Minibinder design against the ribonuclease VapC

The starting design is an 83-residue helical minibinder that lies against the ribonuclease VapC from Pseudomonadota, mainly through its first and third helices. All structures and binding outcomes here come from computer prediction, not measurement.

Target sequence: MAVLYLLDTNMVIYLQRGVPSVLQRLIAAGRQRVALPSLVVAELAYGVEKSTHQARNRQRLEQFLREIAVLPWTHQAMWHYAKHCHALRQKGQPIGQMDLLIASQALALDAVLVTNNTREFERIDGLKLENWAA

Starting design: SEEISSEELLELLEELLKQLKELAESGDGDIESIIKAVKDFFKKAQLSPEQAEFVIFLLEAIFGELREELKFLRKEVKKSFSQ

In silico complex, binder last:
């Protein structure tokens, strides 16, 4: 059973900065076992839109996306989202909506979410986490 | 030689990244020097075709400004692994 890794937005940024620990883990996992949530791609695209060099940065993002899989958020994640949204609000510990959507996708795929924001995501029971920046 | 380990590949890649960063910062980084550095890396590393494509992907991700140089190298690398 091959492990699927989903990178969050910060991990893509660290990859583009050449952070050695991220490169090591990406090389070890292999490109075929790593994917981006479509919502992460939306965050990257927003970064391009607000950038000074929109055309250049758009071309760079488009080239990057040709080489790594992008997985759509599907309805398979809906009950993971609903369950954890309610549970966290009942505890008075709300999480960002984008983060919860990304986490629900990882849960539905039984994937490892790769993030350096572990304190945020640790509150979601059953979510597999790794921090490739540490 | 066999396919190198992930640890060995990372060590060689870090050396290449340092070399490319120094070339870019010094202003001495002409296209020929960059191509030579990457070619020397591929010769030393003895990578599989998949590893070579992955390294090119990483270099493009890190050094977006070298896109045309790395695109040319990608073609050269594919030729060397083709029969």
């Amino acid at each position: 059973m091959a492990v699927l890794y989903l990178l969050d937005t910060n991990m893509v940024i660290y990859l583009q900065r050449g952070v050695p620990s991220v490169l090591q883990r990406l090389i070890a996992a292999g490109r075929q076992r790593v994917a981006l949530p479509s919502l992460v791609v939306a965050e990257l695209a927003y970064g391009v839109e607000k950038s000074t060099h929109q055309a250049r940065n758009r071309q760079r993002l488009e080239q990057f996306l040709r080489e790594i899989a992008v997985l759509p958020w599907t309805h398979q994640a809906m009950w993971h989202y609903a369950k954890h949204c309610h549970a966290l609000r009942q505890k008075g510990q709300p999480i960002g909506q984008m983060d919860l959507l990304i986490a629900s996708q990882a849960l539905a795929l039984d994937a490892v979410l790769v993030t350096n924001n572990t304190r945020e995501f640790e509150r979601i029971d059953g979510l597999k986490l790794e921090n490739w920046a540490a | 030689s066999e396919e190198i380990s992930s640890e060995e590949l990372l060590e060689l890649l870090e050396e290449l990244l340092k070399q490319l960063k120094e070339l870019a910062e010094s202003g001495d980084g002409d296209i020929e020097s960059i191509i030579k550095a990457v070619k020397d890396f591929f010769k030393k590393a003895q990578l599989s075709p998949e590893q070579a494509e992955f390294v090119i992907f990483l270099l493009e991700a890190i050094f977006g400004e070298l896109r045309e140089e790395l695109k040319f190298l990608r073609k050269e690398v594919k030729k060397s692994f083709s029969q």

On binder helix 1, Leu9, Leu10 and Glu14 meet target Ile27, Gln24 and Pro20, respectively. On helix 3, binder Phe54 and Leu58 cover a patch formed by target Leu23, Leu26, Ile27 and Arg31, while binder Phe57 rests against target Phe64 and Glu67. Binder Ala61 and Ile62 make backbone hydrogen bonds to target Arg60, and also touch target Phe64 and Gly18/Leu23, respectively. Binder Arg67 sits near the like charge of target Arg66.

Each mutant is built on the running best, initially the starting design, and compared with it. Mutations are carried forward only when the prediction improves.

Mutant 1. L17F/A61G is expected to weaken the complex, and no reliable binding arrangement emerges. Binder Leu17 only grazes target Leu23, whereas binder Ala61 sits against target Phe64. Glycine removes that methyl group and tends to destabilize helices, and phenylalanine adds bulk, so either mutation could be responsible.

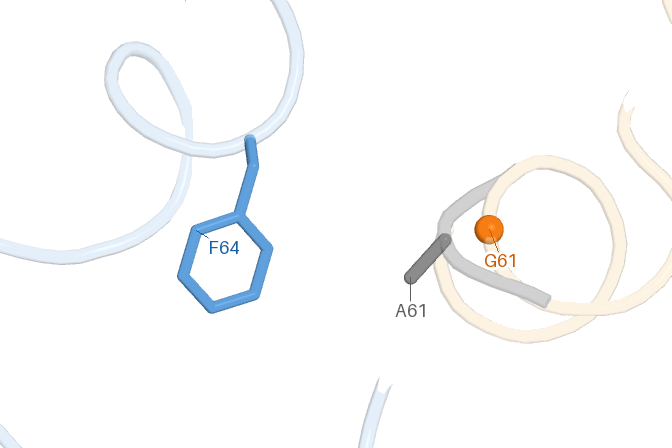
A61G beside target Phe64, with the old side chain in gray, the new one in orange and target residues in blue. Here and below, any dashes link polar atoms that lie close in one sampled model; the text counts only contacts that most of the models share.

Mutant 2. If the binder takes on A61S, its engagement with the target will likely be preserved. Like alanine, binder Ser61 touches target Phe64 and makes a backbone hydrogen bond to target Arg60. The site seems to accept a small polar side chain, but without a gain the mutation is not kept.

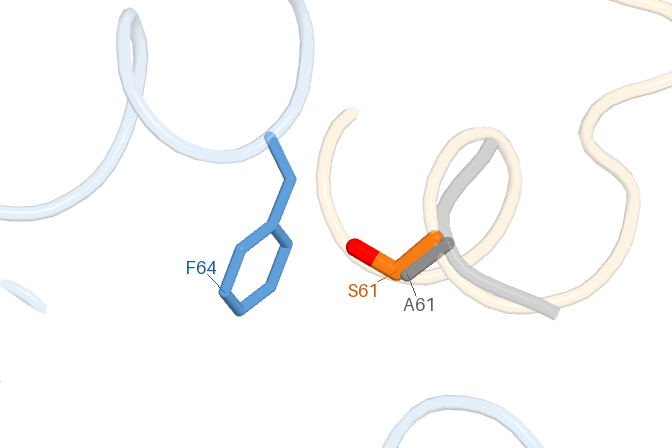
A61S next to target Phe64.

Mutant 3. On this prediction, L10F would make binding much stronger. Binder Leu10 reaches only target Gln24, but the phenyl ring spreads over target Pro20, Leu23, Gln24 and Ile27, and binder Ser6 also comes to rest on target Ile27. Covering more of this largely nonpolar helix face probably explains the gain. This becomes the running best.

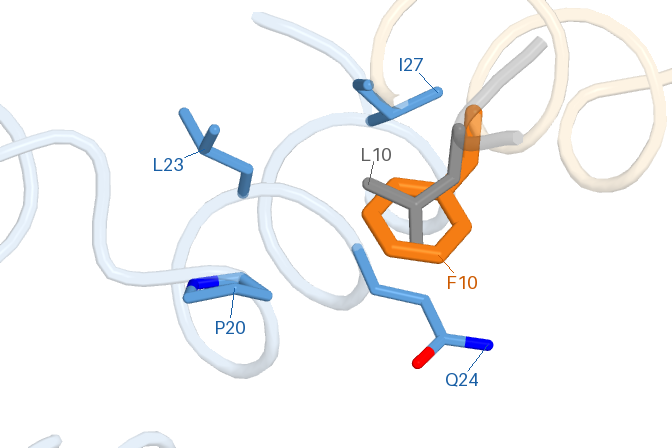
L10F with target Pro20, Leu23, Gln24 and Ile27.

Mutant 4. E14I/I62Q behaves in the model as a severely compromised binder, with no dependable placement on the target. Binder Glu14 only brushes target Pro20, while binder Ile62 nestles against target Gly18 and Leu23. A polar amide in that greasy spot is a plausible cause, though the two mutations are not separated.

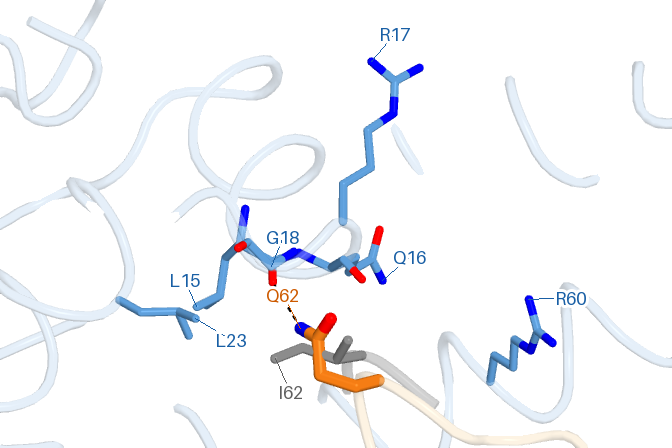
I62Q among target Leu15, Gln16, Gly18, Leu23 and Arg60.

Mutant 5. The A61K mutant is predicted to bind far worse, and its position on the target becomes uncertain. Binder residue 61 lies against target Phe64, with its backbone bonded to target Arg60. Alanine and serine both fit there, so lysine is probably too long, and it also brings a positive charge near the arginine.

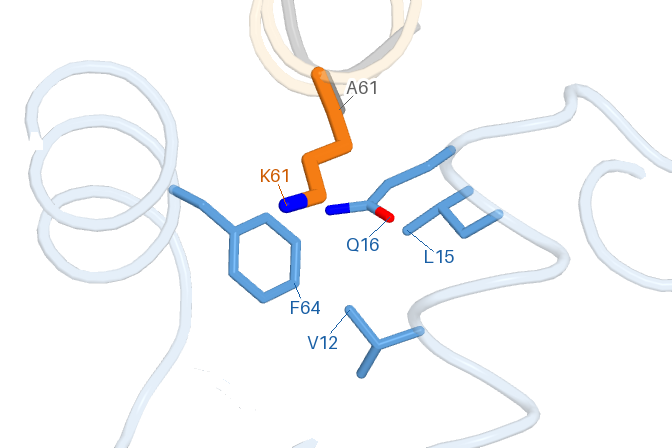
A61K with target Val12, Leu15, Gln16 and Phe64.

Mutant 6. L13Y is expected to weaken the complex greatly, leaving no trustworthy docked structure. Binder Leu13, on helix 1, makes only glancing contact with target Ile27, so lost contacts hardly explain the result. A large ring may simply not fit between the binder's helices and the target.

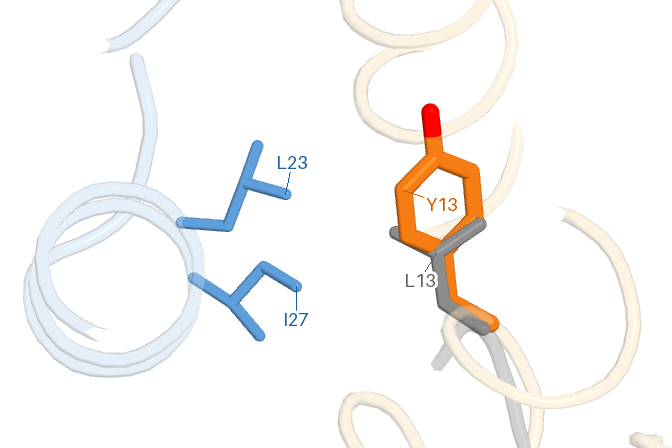
L13Y near target Leu23 and Ile27.

Mutant 7. With G64P, engagement with the target will likely be enhanced. In the loop after helix 3, binder Gly64 scarcely reaches target Arg60, whereas the proline ring leans on it. Binder Glu50 also gains a hydrogen bond to target Gln32. Proline may help both by adding surface and by stiffening the loop. It joins the running best.

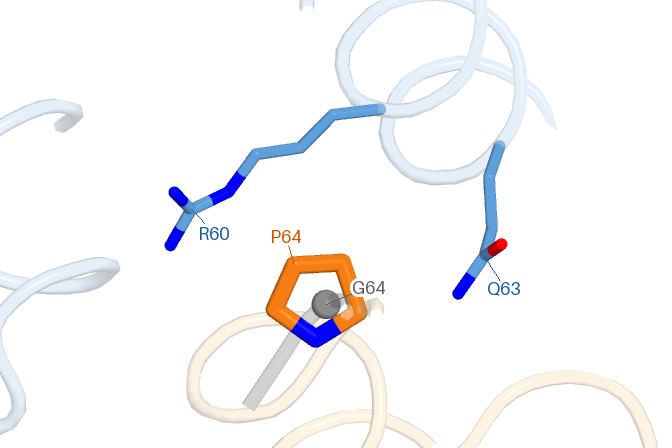
G64P with target Arg60 and Gln63.

Mutant 8. On this prediction, F10N/E50Y would make binding stronger. Binder Asn10 only skims target Pro20, Ser21 and Gln24, giving up the ring's broad contact, and binder Tyr50 loses the bond to target Gln32 without finding a steady partner. However, binder Leu13 now meets target Leu23 and Gln24, and binder Leu9 moves from target Ile27 to Gln24. Binder Phe54 and Leu58 also leave target Ile27. Helix 1 seems to settle differently, though neither mutation can be credited alone. Both are carried forward.

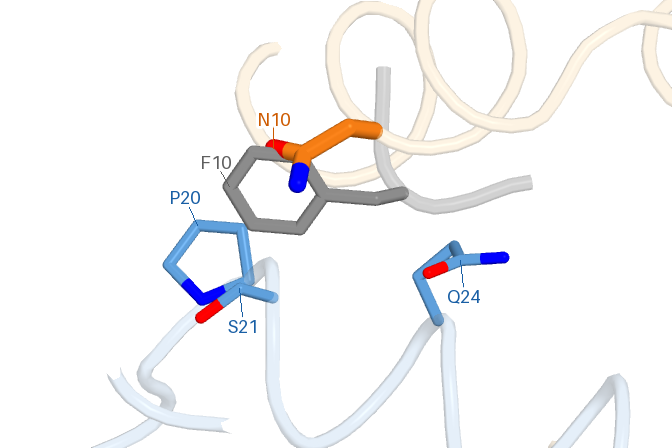
F10N with target Pro20, Ser21 and Gln24, with the old binder overlaid on the new pose.

Mutant 9. F42I/A61S behaves in the model as an improved binder. Binder residue 42, on helix 2, has no lasting target contact as either phenylalanine or isoleucine. Binder Ser61 keeps the backbone bond to target Arg60 but loses contact with target Phe64. These contacts do not explain the gain. A61S alone was neutral in an earlier background, so internal repacking around binder Ile42 may contribute. Both mutations enter the running best.

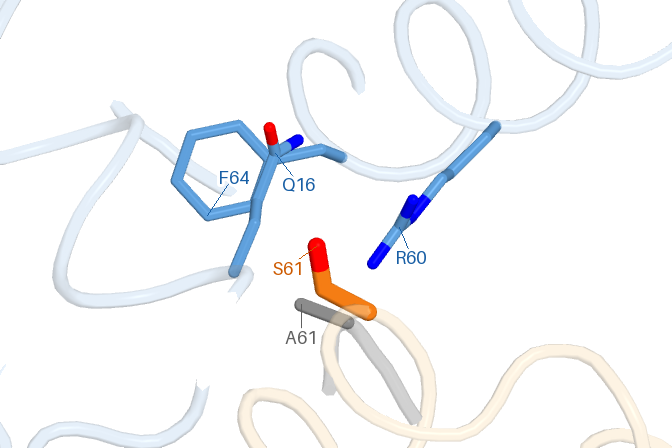
A61S with target Gln16, Arg60 and Phe64.

Mutant 10. The N10F mutant is predicted to bind far worse. In the running best, binder Asn10 now hydrogen-bonds to the backbone of target Ser21. Phenylalanine gives that up and again covers target Pro20, Leu23, Gln24 and Ile27, while binder Leu9 loses target Gln24 and binder Leu13 loses target Leu23 and Gln24. The ring that helped in mutant 3 apparently conflicts with the way helix 1 sits in this background.

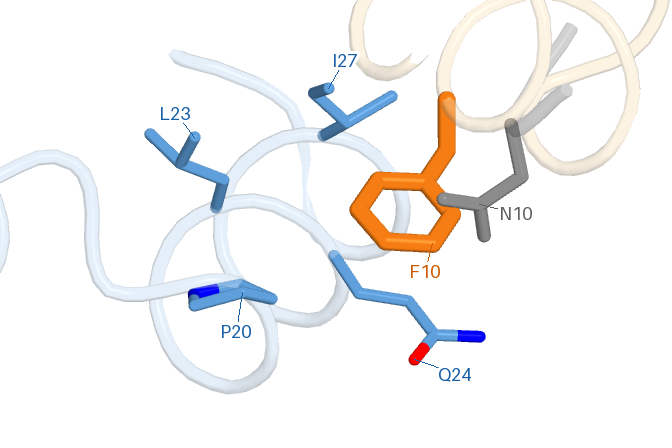
N10F with target Pro20, Leu23, Gln24 and Ile27, with the old binder superposed on the new pose.

Mutant 11. N10F/K71E is expected to weaken the complex greatly. Binder Phe10 again trades the bond to target Ser21 for ring contacts, with the same losses at binder Leu9 and Leu13. On helix 4, binder residue 71 hardly reaches target Gln63 with either charge. A new hydrogen bond from binder Tyr50 to the backbone of target Arg31 brings no rescue, and mutant 10 suggests that N10F is enough to explain the drop.

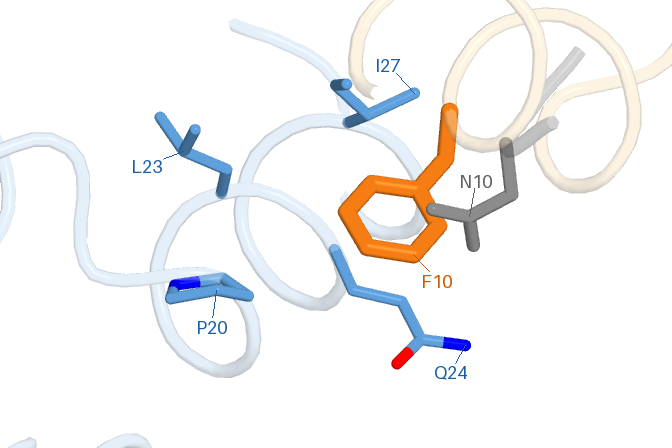
N10F against target Pro20, Leu23, Gln24 and Ile27, with the old binder laid over the new pose.

Mutant 12. If the binder takes on N10S/L13F, its engagement will likely be impaired. Binder Ser10 does not keep the hydrogen bond to target Ser21. Binder Phe13 retains leucine's contacts with target Leu23, Gln24 and Ile27 and adds target Pro20, but binder Leu17, Ile62 and Pro64 lose target Pro20, Leu15 and Arg60, respectively. Either the missing bond or the extra bulk could loosen the fit.

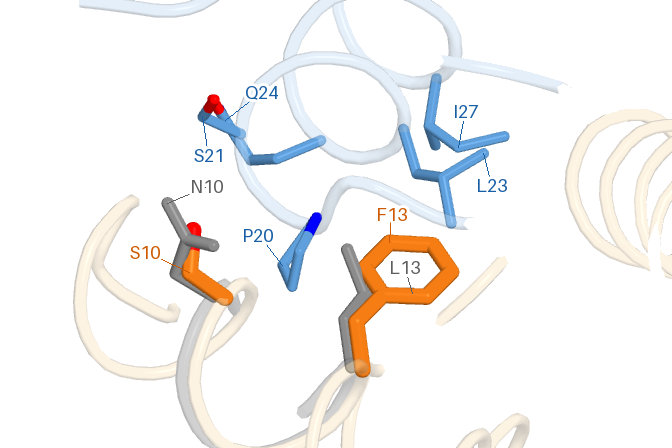
N10S/L13F with target Pro20, Ser21, Leu23, Gln24 and Ile27.

Mutant 13. On this prediction, F57K would make binding much weaker. Binder Phe57 lies against target Phe64, Glu67 and Ile68. Lysine forms a salt bridge with target Glu67 but abandons both hydrophobic partners and approaches the positive charge of target Arg31, which loses its salt bridge to binder Glu53. The new ion pair appears to be a poor substitute for the buried ring.

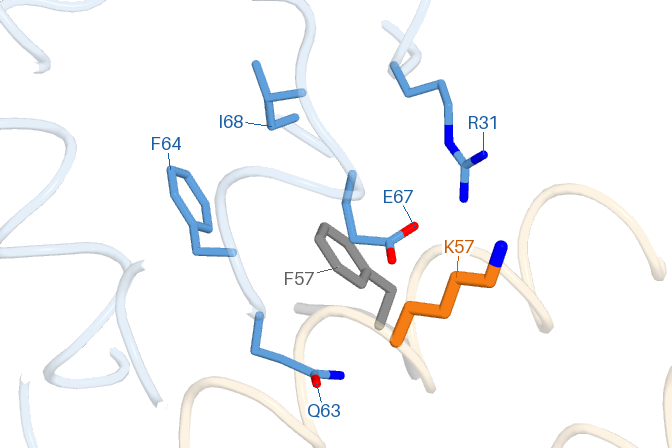
F57K with target Arg31, Phe64, Glu67 and Ile68.

Mutant 14. S6G behaves in the model as a binder roughly equivalent to the running best. Serine and glycine at binder position 6, near the start of helix 1, both make only marginal contact with target Gln24, so the hydroxyl probably contributes little. The mutation is not kept.

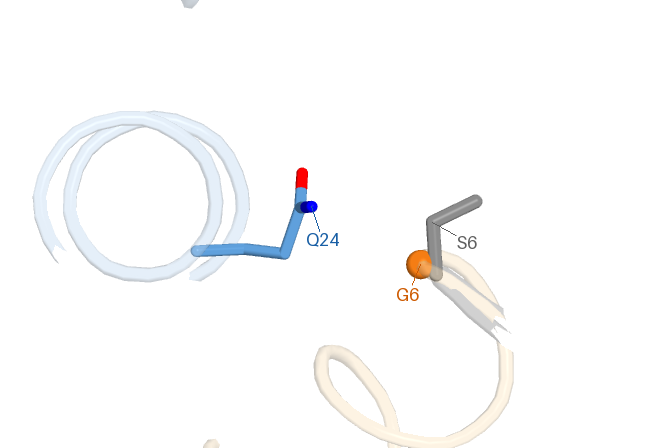
S6G near target Gln24.

Mutant 15. The S6F/Q51R mutant is predicted to bind worse, although both peripheral positions gain contacts. Binder Phe6 rests on target Gln24 and makes a backbone hydrogen bond with it. Binder Arg51 bonds to the backbone of target Ile27 and Ala28, but comes close to target Arg33. Meanwhile, binder Leu17 loses target Gly18 and binder Ile62 loses target Gln16. Charge repulsion or these losses may outweigh the additions at the rim.

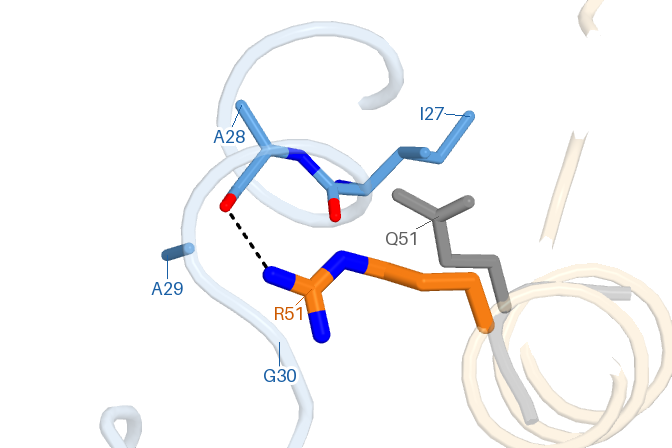
Q51R with target Ile27, Ala28, Ala29 and Gly30.

Mutant 16. L17Q is expected to leave the strength of the complex about unchanged. Binder Leu17 touches target Gly18, Pro20 and Leu23. Glutamine keeps only the contact with that loop glycine, but adds a hydrogen bond to its backbone. The polar gain seems to balance the nonpolar loss, and the running best retains leucine.

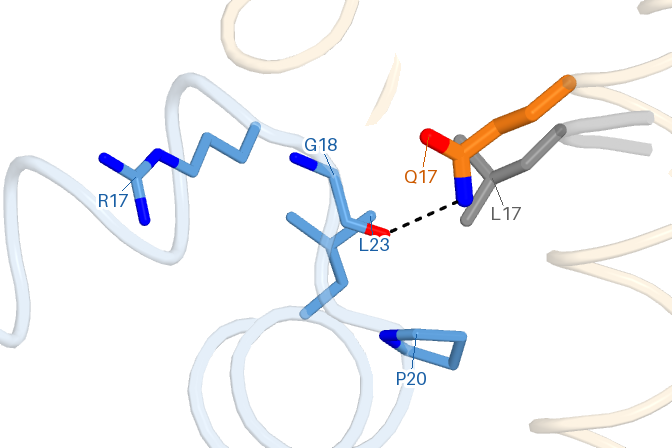
L17Q with target Gly18, Pro20 and Leu23.

Mutant 17. With I62H, engagement with the target will likely be badly impaired. Binder Ile62 fills a site lined by target Leu15, Gln16, Gly18 and Leu23, of which histidine reaches only Gly18. Binder Leu9, Glu14 and Leu17 lose contacts too. A flat, polar ring probably cannot replace the branched aliphatic side chain, consistent with the glutamine in mutant 4.

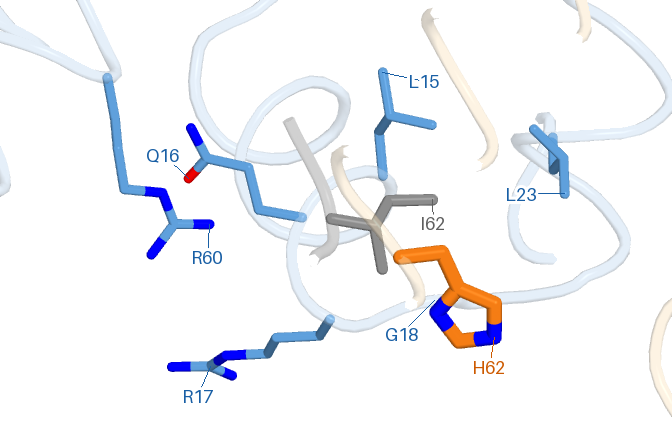
I62H among target Leu15, Gln16, Gly18 and Leu23.

Mutant 18. On this prediction, L13F/F54L would make binding much weaker. The binder shifts on the target, and its Phe13 holds only target Leu23, losing Gln24 and Ile27. Binder Phe54 spans target Leu26, Gly30, Arg31 and Ile68, whereas leucine meets just target Ile27 and Arg31. Added bulk on helix 1 and lost bulk on helix 3 may together unseat the binder.

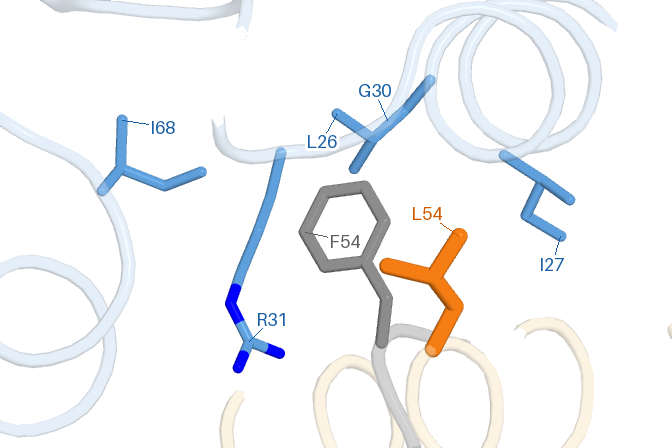
F54L with target Leu26, Ile27, Gly30, Arg31 and Ile68.

Mutant 19. F54L/R74L behaves in the model as a compromised binder. Binder Leu54 keeps target Leu26 and Arg31 but no longer reaches Gly30 or Ile68. On helix 4, binder Leu74 has no steady target contact, which removes the arginine's salt bridge to target Glu67 along with its closeness to target Arg31. The smaller side chain at 54 and the lost bridge are both plausible causes.

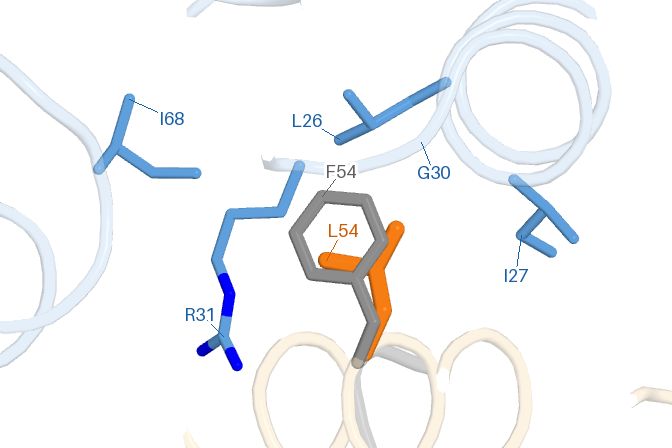
F54L beside target Leu26, Gly30, Arg31 and Ile68.

The best design overall is mutant 9, which differs from the start by L10N/F42I/E50Y/A61S/G64P. It is predicted to bind far better than the starting design, and its interface is modelled with confidence.

Final design: SEEISSEELNELLEELLKQLKELAESGDGDIESIIKAVKDFIKKAQLSPYQAEFVIFLLESIFPELREELKFLRKEVKKSFSQ

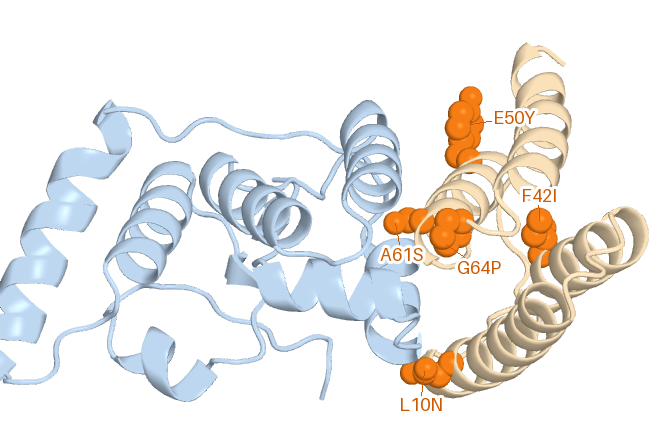
The final complex, with the target in pale blue, the binder in pale orange and side chains that differ from the start as orange spheres.

The predictions favor a hydrophobic center on binder helix 3. That means phenylalanine at 57 against target Phe64 and Ile68, isoleucine at 62 between target Leu15 and Leu23, and probably phenylalanine at 54 over target Leu26 and Arg31, although that position is only changed in pairs. Binder position 61 suits alanine or serine, with its backbone bonded to target Arg60, and proline is favored at binder position 64. Binder Glu53 and Arg74 add salt bridges to target Arg31 and Glu67, though neither is tested alone.

On binder helix 1, the predictions favor leucine at 13 against target Leu23, Gln24 and Ile27, and accept leucine or glutamine at 17. Binder position 10 depends on context: phenylalanine suits the starting design, but the final arrangement prefers asparagine bonded to the backbone of target Ser21. The modelled results argue against lysine at binder positions 57 and 61, polar replacements at 62 and aromatic rings at 13, and against accepting new contacts at the rim when they cost existing ones in the center.